# Reading an antibody interface on the copper chaperone CopZ

The surface of CopZ covered by this antibody Fv runs along a helix, through a short loop and onto the edge of a β-sheet. It mixes small hydrophobic side chains with charged ones and backbone groups capable of hydrogen bonding. All structures and binding effects here are inferred by computation rather than observed.

Target sequence: MQVFNVQGMSCGHCVKAITQALQAKDPAASVRIDLAAKEVGVESTLTVDQVIAAISEEGYDVKVA

Starting design: VH: QVQLVQSGAEVKKPGSSVKVSCKASGGSISDFKISWVRQAPGQGLEWMGWIMPIIDVTNYAQKFQGRVIITADESSNTAYMELNSLKSEDTAVYYCAKSNLLERIGDRYEPNSYLDIWGQGTMVTVSS VL: DIVLTQTPLSLPVSLGDQASISCRSSQSLLDAFGVYQLHWYLQKPGQSPKLLIYKASNRASGVPDRFSGSGSGTDFTLKISRVEAEDLGVYFCSQSLNRLLYTFGAGTKLELK

Modelled complex:
């Protein structure tokens, strides 16, 4: 499991957008998002750089936790 | 309250196809993963595949690959399962069932993958 | 494929008995988030299946507290503390650890002696 700090997540729509972006690239991806902690946990076949790119393309500032 | 309502029973000849519908109410299918599960008379449950309508991604169990087509129409809030080249052993009740793509647990969001709402089932009988 | 083996296949009971149903998986069902992706469904006669327990031990909405799920790794148990007539039917375990291929146990029929 890879964990990322993601800034700018404020609502359920943001959570949905991030989850869908990752699952479009890996339909088997499992995603957990904690709005209070500003964390996204990902279990997938994607590399760290691929996850960062997918979340960044949705308009969020993302770093490895 | 989310409900899934399926189309009525069908009687089919071998070699034909059937298309079963699954209409959602009380929620949008864009928020669901829709699975299809069948049960032959007196038998257990057999998962056939799922669709994530929002991103139009499907996955099928290998046993049904090439014979099953799962689709969704978001404008009618309906999912469909088509099974081709029917045989007598395809006689079964066919269920649609959903899981949420997104579930809130406190401050946390995660997909779920358990099937929390099931349709009433559609009997498909394949006989000559 | 992840194979789920349920025992027993048939469980005759008297009303008021405690019942216990086992589900054994061919591999661990622990996911990367520390959650067991093992679920239980009840199919009453003439009805579609209904979710009872999700993620090994969580009761679905409206499920009475006489139902409990437990287990870890490959071994899971569903218990009914006092069987009522409305509990009769077939119990299926299911796994969703493989998000591309869900599988079910063969079922356990809970029936009156």
């Amino acid at each position: 499991m890879q964990v990322f700090n993601v800034q700018g997540m404020s609502c359920g729509h943001c959570v949905k957008a991030i989850t869908q972006a990752l699952q479009a690239k890996d339909p088997a991806a499992s995603v957990r998002i904690d709005l209070a902690a500003k964390e996204v946990g990902v279990e997938s076949t994607l590399t760290v750089d691929q996850v960062i790119a997918a979340i960044s393309e949705e308009g969020y500032d993302v770093k490895v936790a | 309250q989310v409900q899934l309502v399926q189309s009525g029973a069908e009687v089919k000849k071998p070699g034909s196809s059937v298309k079963v519908s699954c209409k959602a109410s009380g929620g949008s299918i864009s928020d669901f993963k829709i699975s299809w599960v069948r049960q032959a008379p007196g038998q257990g449950l057999e998962w056939m595949g799922w669709i994530m309508p929002i991103i139009d991604v499907t996955n099928y169990a290998q046993k049904f690959q090439g014979r099953v087509i799962i689709t969704a129409d978001e404008s009618s809030n309906t999912a469909y399962m088509e099974l081709n080249s029917l045989k007598s052993e395809d006689t079964a009740v066919y269920y649609c069932a959903k899981s949420n793509l997104l579930e809130r647990i406190g401050d946390r969001y995660e997909p779920n993958s358990y099937l929390d709402i099931w349709g009433q089932g559609t009997m498909v009988t394949v006989s000559s | 494929d992840i194979v789920l083996t349920q025992t027993p296949l048939s469980l005759p009971v008297s009303l008021g008995d405690q019942a216990s149903i086992s589900c054994r998986s061919s591999q661990s069902l622990l996911d990367a988030f520390g959650v067991y992706q093992l679920h239980w469904y009840l199919q009453k006669p003439g009805q579609s299946p209904k979710l009872l327990i999700y993620k090994a031990s969580n009761r679905a909405s409206g499920v009475p507290d006489r139902f409990s799920g437990s287990g870890s790794g490959t071994d899971f148990t569903l218990k009914i503390s006092r069987v009522e007539a409305e509990d009769l039917g077939v119990y299926f375990c299911s796994q969703s650890l493989n998000r591309l291929l869900y599988t079910f146990g063969a079922g356990t029929k809970l029936e009156l002696k």

Binder residues carry H: for the heavy chain or L: for the light chain, and target residues have no prefix. Numbering is sequential along each chain. Every step changes the incumbent, the best design so far, and is compared with it.

## Step 1: H:Tyr109Asn

H:Tyr109, in CDR-H3, rests against Val15 and Leu35, and its backbone hydrogen-bonds to that of Ile33. Would asparagine here compromise the binder's hold?

Prediction: Yes, probably severely, so the incumbent stays. The variant has no reliable modelled pose, leaving its contacts unknown. A small polar amide is presumably a poor substitute for an aromatic ring against these hydrophobic side chains.

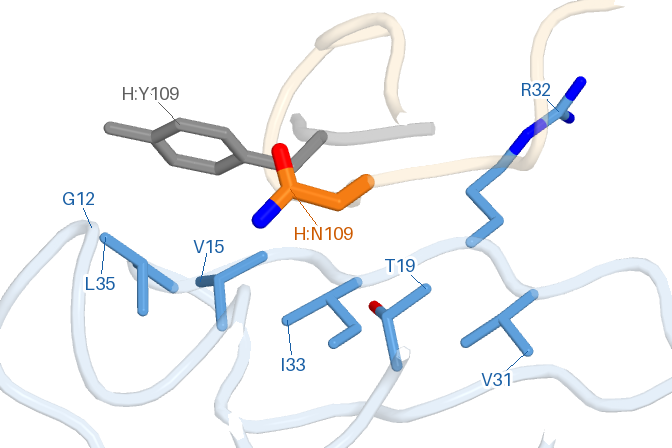
H:Tyr109Asn overlaid on the earlier design's pose near Val15, Ile33 and Leu35, with the old side chain gray, the new one orange and target residues blue. Dashes in these pictures mark polar contacts in a single prediction; some don't hold up in repeat predictions, and the text doesn't count them.

## Step 2: L:Leu97Thr

L:Leu97, in CDR-L3, makes no consistent contact with CopZ. Does threonine raise binding?

Prediction: It doesn't; computed binding is flat, and leucine stays. Threonine makes no lasting contact either, which probably explains why the difference in size and polarity matters so little.

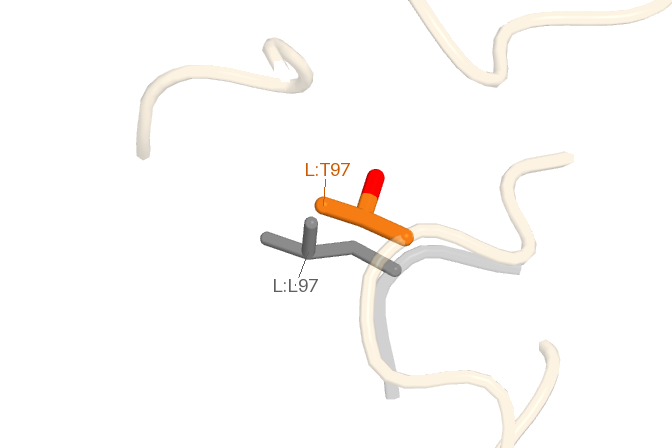
L:Leu97Thr, with no target residue near enough to be drawn.

## Step 3: H:Tyr109Asp

This change puts a negative charge where tyrosine meets Val15 and Leu35. True or false: would aspartate boost affinity?

Prediction: False; expected affinity falls sharply, and the change is dropped. No trustworthy pose emerges. Aspartate gives up the ring's broad surface, and hydrophobic neighbours would probably do little to compensate a carboxylate for losing water.

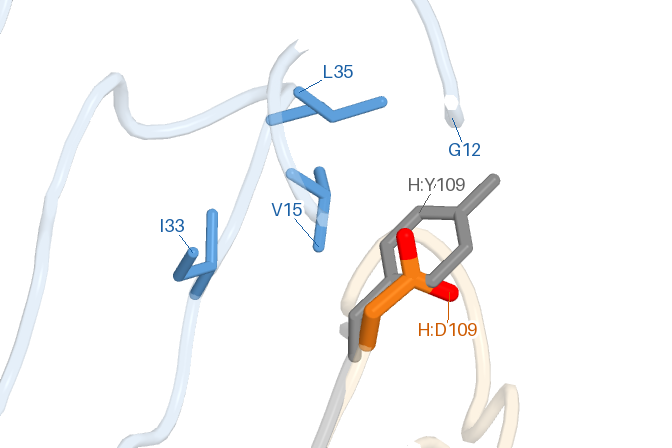
H:Tyr109Asp overlaid on the earlier design's pose beside Val15, Ile33 and Leu35.

## Step 4: H:Asp107Asn

H:Asp107, in CDR-H3, touches Ala36 and shares a backbone hydrogen bond with Leu35. Could neutral asparagine weaken the interaction?

Prediction: Unlikely; it should stay similar, and the incumbent is unchanged. Asparagine keeps both contacts. The hydrogen bond belongs to the main chain, so the side chain's charge appears to contribute little.

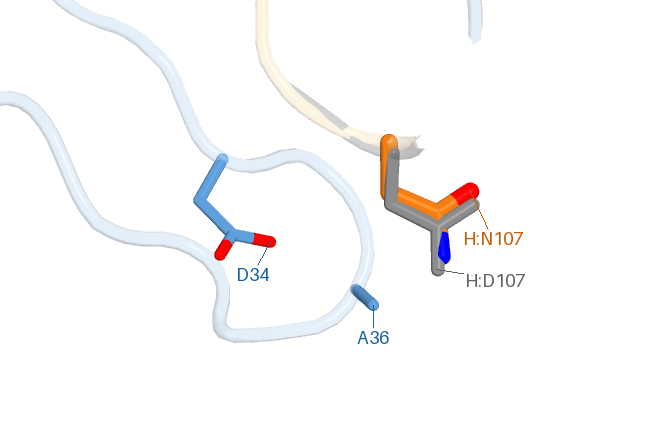
H:Asp107Asn beside the target's Asp34 and Ala36.

## Step 5: L:Phe33Leu

L:Phe33, in CDR-L1, lies against Met1, Ser30, Val31, Arg32 and Gly41, with a backbone hydrogen bond to Arg32. How does leucine change binding?

Prediction: It erodes modelled binding badly, so phenylalanine stays. The variant's placement on CopZ is uncertain. Leucine is still hydrophobic, which suggests that this patch of sheet needs the size or flat face of the ring as well.

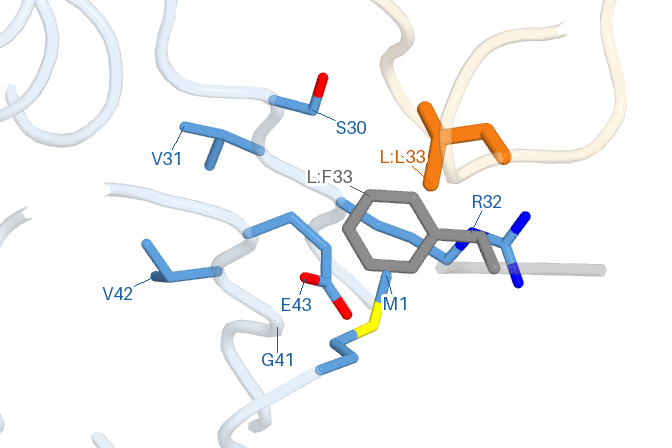
L:Phe33Leu with the target's Met1, Ser30, Val31, Arg32 and Gly41.

## Step 6: L:Arg99Ser

L:Arg99, in CDR-L3, sits against Ala28 and Ser30. Would shrinking it to serine compromise the hold?

Prediction: Unlikely; the hold probably stays the same, and serine is not adopted. It only grazes Ala28, and elsewhere H:Arg108 loses its packing against the target's Arg32. The length and charge of L:Arg99 seem dispensable beside these small, uncharged residues.

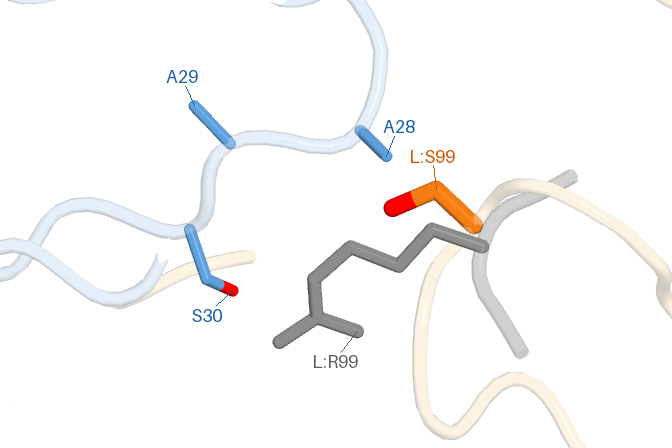
L:Arg99Ser next to Ala28, Ala29 and Ser30.

## Step 7: L:Phe33Asn

Here a polar amide replaces the ring that spans Met1, Gly41 and the strand from Ser30 to Arg32. Does asparagine raise binding?

Prediction: It doesn't; it lowers computed binding greatly and is discarded. Again there is no dependable pose to inspect. Since a hydrophobic and a polar replacement both fare badly, the missing ring is the likeliest common cause.

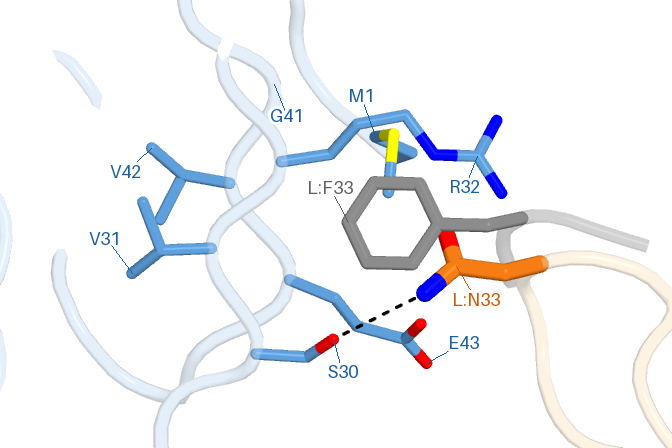
L:Phe33Asn with the target's Met1, Ser30, Val31, Arg32 and Gly41.

## Step 8: H:Tyr109Val

Valine offers a compact hydrophobic group in place of the tyrosine that touches Val15 and Leu35. True or false: would it boost affinity?

Prediction: False; predicted affinity drops steeply, and tyrosine stays. The complex cannot be modelled with confidence. Hydrophobicity alone appears insufficient, perhaps because valine is too short to cover both partners.

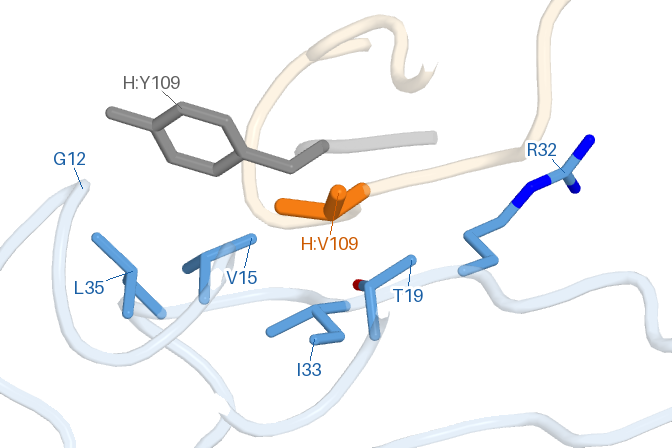
H:Tyr109Val overlaid on the earlier design's pose near Val15, Ile33 and Leu35.

## Step 9: L:Arg99Pro

This change swaps the flexible arginine against Ala28 and Ser30 for proline, whose ring restricts the backbone. Could it weaken the interaction?

Prediction: Unlikely; it should strengthen it, and this variant becomes the incumbent. Proline keeps contact with Ala28 and gives up Ser30. Serine made no difference, so simply removing arginine is an unlikely explanation. Proline may steady the loop while presenting a nonpolar surface to the alanine.

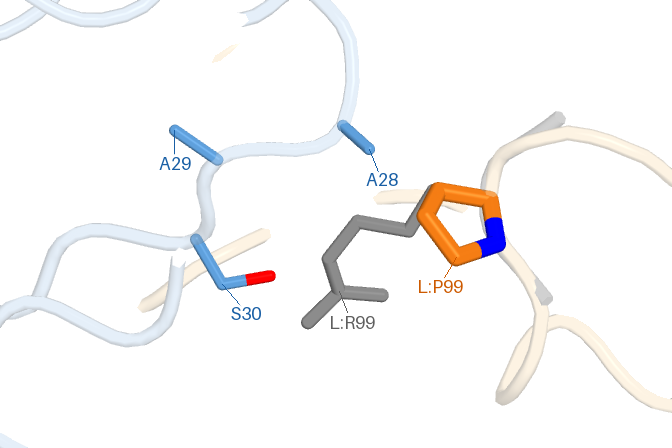
L:Arg99Pro next to Ala28, Ala29 and Ser30.

## Step 10: H:Tyr109Val with L:Pro99 in place

In the new incumbent, H:Tyr109 still touches Val15 and Leu35 and hydrogen-bonds to Ile33. How does valine change binding in this setting?

Prediction: It erodes expected binding heavily and is set aside. This time there is a pose to read: valine keeps Val15 and the backbone bond to Ile33, but loses Leu35. That supports the idea that the side chain must bridge the target's helix and the loop beyond the strand.

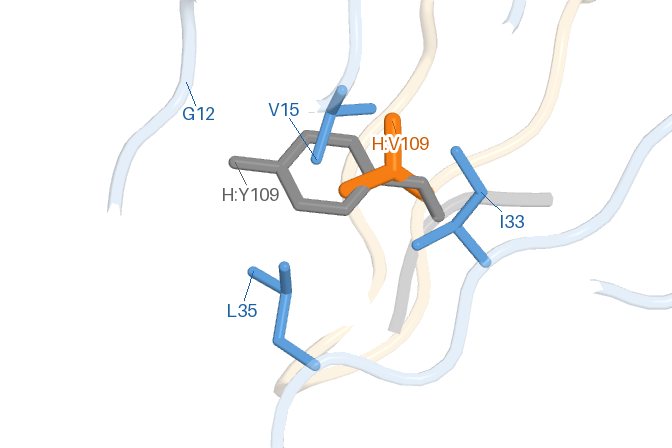
H:Tyr109Val among Gly12, Val15, Ile33 and Leu35.

## Step 11: H:Pro111Val

H:Pro111, in CDR-H3, contacts Ser30 and Val31 in the incumbent. Would valine compromise the hold?

Prediction: Unlikely; the hold would probably tighten a great deal, and the change is carried forward. Valine no longer touches Ser30, but nestles against Val31 and gains a backbone hydrogen bond with it.

Proline has no backbone NH to donate, whereas valine has one and also favors an extended conformation. With H:Tyr109 already bonded to Ile33, the change plausibly lengthens a strand-like pairing along the edge of the target's sheet.

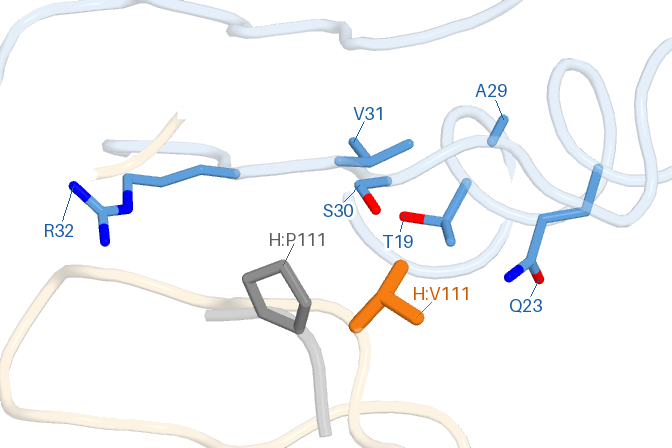
H:Pro111Val beside the target's Ser30, Val31 and Arg32.

## Step 12: L:Leu100Met

L:Leu100, in CDR-L3, leans on Ala28. Does the longer, more flexible methionine raise binding?

Prediction: It doesn't; modelled binding is flat, so leucine remains. Methionine touches the same alanine and finds no further partner. Either nonpolar side chain seems adequate for this small contact.

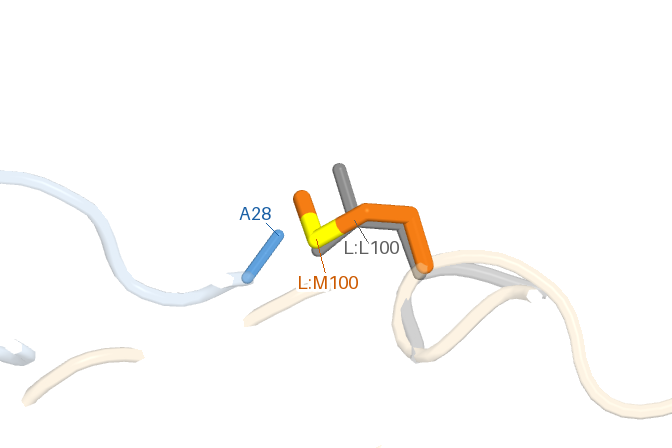
L:Leu100Met next to Ala28.

## Step 13: H:Tyr109His

Histidine puts a smaller aromatic ring where tyrosine meets Val15 and Leu35. True or false: would it boost affinity?

Prediction: False; computed affinity goes down, though less drastically than with the earlier replacements here. Tyrosine is retained. Histidine preserves both packing partners and the backbone bond to Ile33, so the contacts alone do not explain the decline. Its smaller, more polar ring may cover the hydrophobic patch less well.

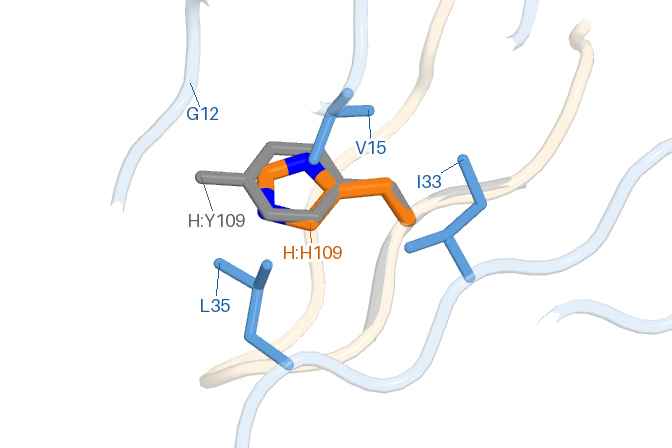
H:Tyr109His among Gly12, Val15, Ile33 and Leu35.

## Step 14: H:Asp107Asn with L:Pro99 and H:Val111 in place

H:Asp107 still touches Ala36 and bonds to the backbone of Leu35. Could asparagine weaken the interaction now?

Prediction: Unlikely; it should stay similar, and aspartate remains. Both contacts survive again, reinforcing the impression that backbone placement matters more here than charge.

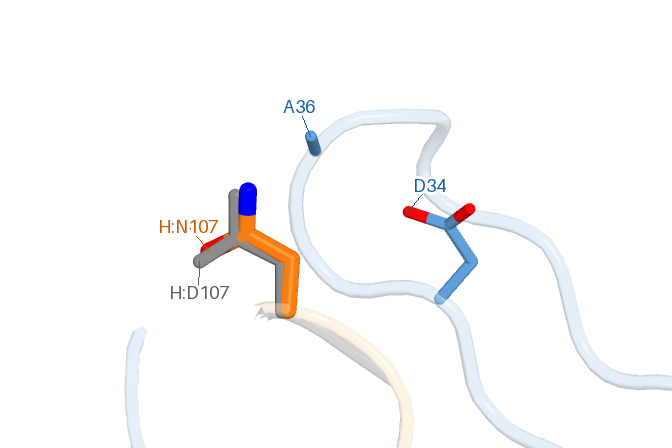
H:Asp107Asn beside the target's Asp34 and Ala36.

## Step 15: H:Arg108Val

H:Arg108, in CDR-H3, lies against the target's Arg32 and Asp34, bringing its positive charge close to that of Arg32. Its salt bridge to Asp34 in the starting design is absent in the incumbent. How does valine change binding?

Prediction: It boosts expected binding, and the variant becomes the incumbent. Valine keeps both packing partners without placing like charges together. Relief of that repulsion is a likely reason, and valine's preference for extended backbone may also help.

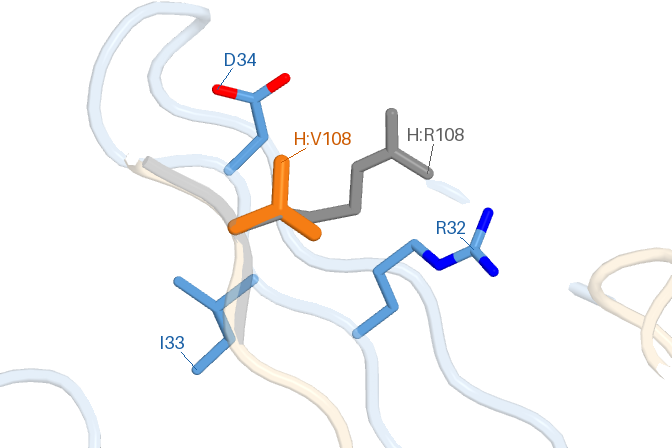
H:Arg108Val facing the target's Arg32, Ile33 and Asp34.

## Step 16: L:Ala32Arg

L:Ala32, in CDR-L1, touches Met1 and Glu43. Would arginine compromise the hold?

Prediction: Yes, it likely would, so alanine stays. Arginine touches Glu43 without forming a salt bridge, and the Met1 contact disappears. The long side chain may fit poorly where a methyl group sits comfortably, and a nearby opposite charge does not guarantee a useful pair.

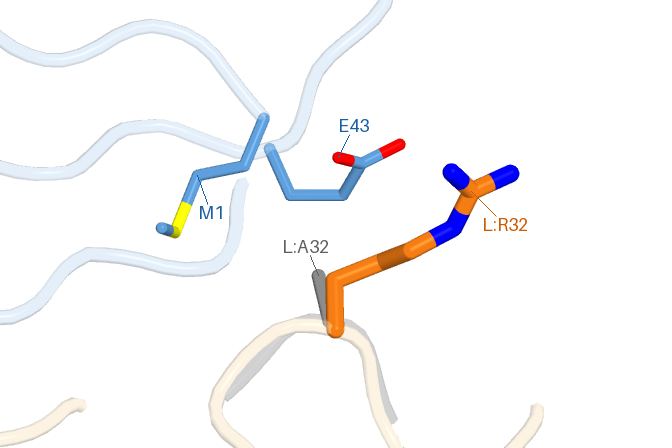
L:Ala32Arg near Met1 and Glu43.

## The resulting design

The best design overall combines L:Arg99Pro, H:Pro111Val and H:Arg108Val. Its interface is confidently modelled, and it is predicted to bind far better than the starting design.

Final design: VH: QVQLVQSGAEVKKPGSSVKVSCKASGGSISDFKISWVRQAPGQGLEWMGWIMPIIDVTNYAQKFQGRVIITADESSNTAYMELNSLKSEDTAVYYCAKSNLLERIGDVYEVNSYLDIWGQGTMVTVSS VL: DIVLTQTPLSLPVSLGDQASISCRSSQSLLDAFGVYQLHWYLQKPGQSPKLLIYKASNRASGVPDRFSGSGSGTDFTLKISRVEAEDLGVYFCSQSLNPLLYTFGAGTKLELK

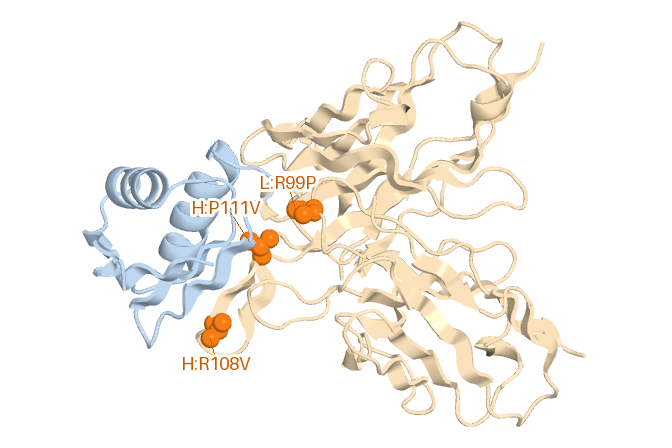
The whole final complex, with CopZ pale blue, the binder pale orange and side chains that differ from the start shown as orange spheres.

## What CopZ wants from a binder

The predictions favor two aromatic anchors: H:Tyr109 across Val15 and Leu35, and L:Phe33 on the sheet around Met1, Arg32 and Gly41. Every smaller replacement tried at these positions lowers predicted binding, whether polar or hydrophobic.

They also favor a CDR-H3 that follows the target's edge strand, with backbone hydrogen bonds from H:Val111 to Val31, H:Tyr109 to Ile33 and H:Asp107 to Leu35. Facing the target's Arg32, neutral H:Val108 is preferred to arginine, while H:Glu110 supplies a salt bridge. In the light chain, compact L:Pro99 suits Ala28, and small L:Ala32 suits Met1 and Glu43. The changes tried at H:Asp107, L:Leu97 and L:Leu100 make little difference.

Along the helix, H:Asp31 pairs with Lys16, while H:Leu102, H:Met52, H:Ile54 and H:Ile55 provide nonpolar cover. These positions, like H:Glu110, go untested, so their individual importance is unknown.

The models argue against shrinking either aromatic anchor, keeping proline at H:111 where a backbone hydrogen bond is available, setting a positive charge against the target's Arg32, or replacing L:Ala32 with a bulky arginine.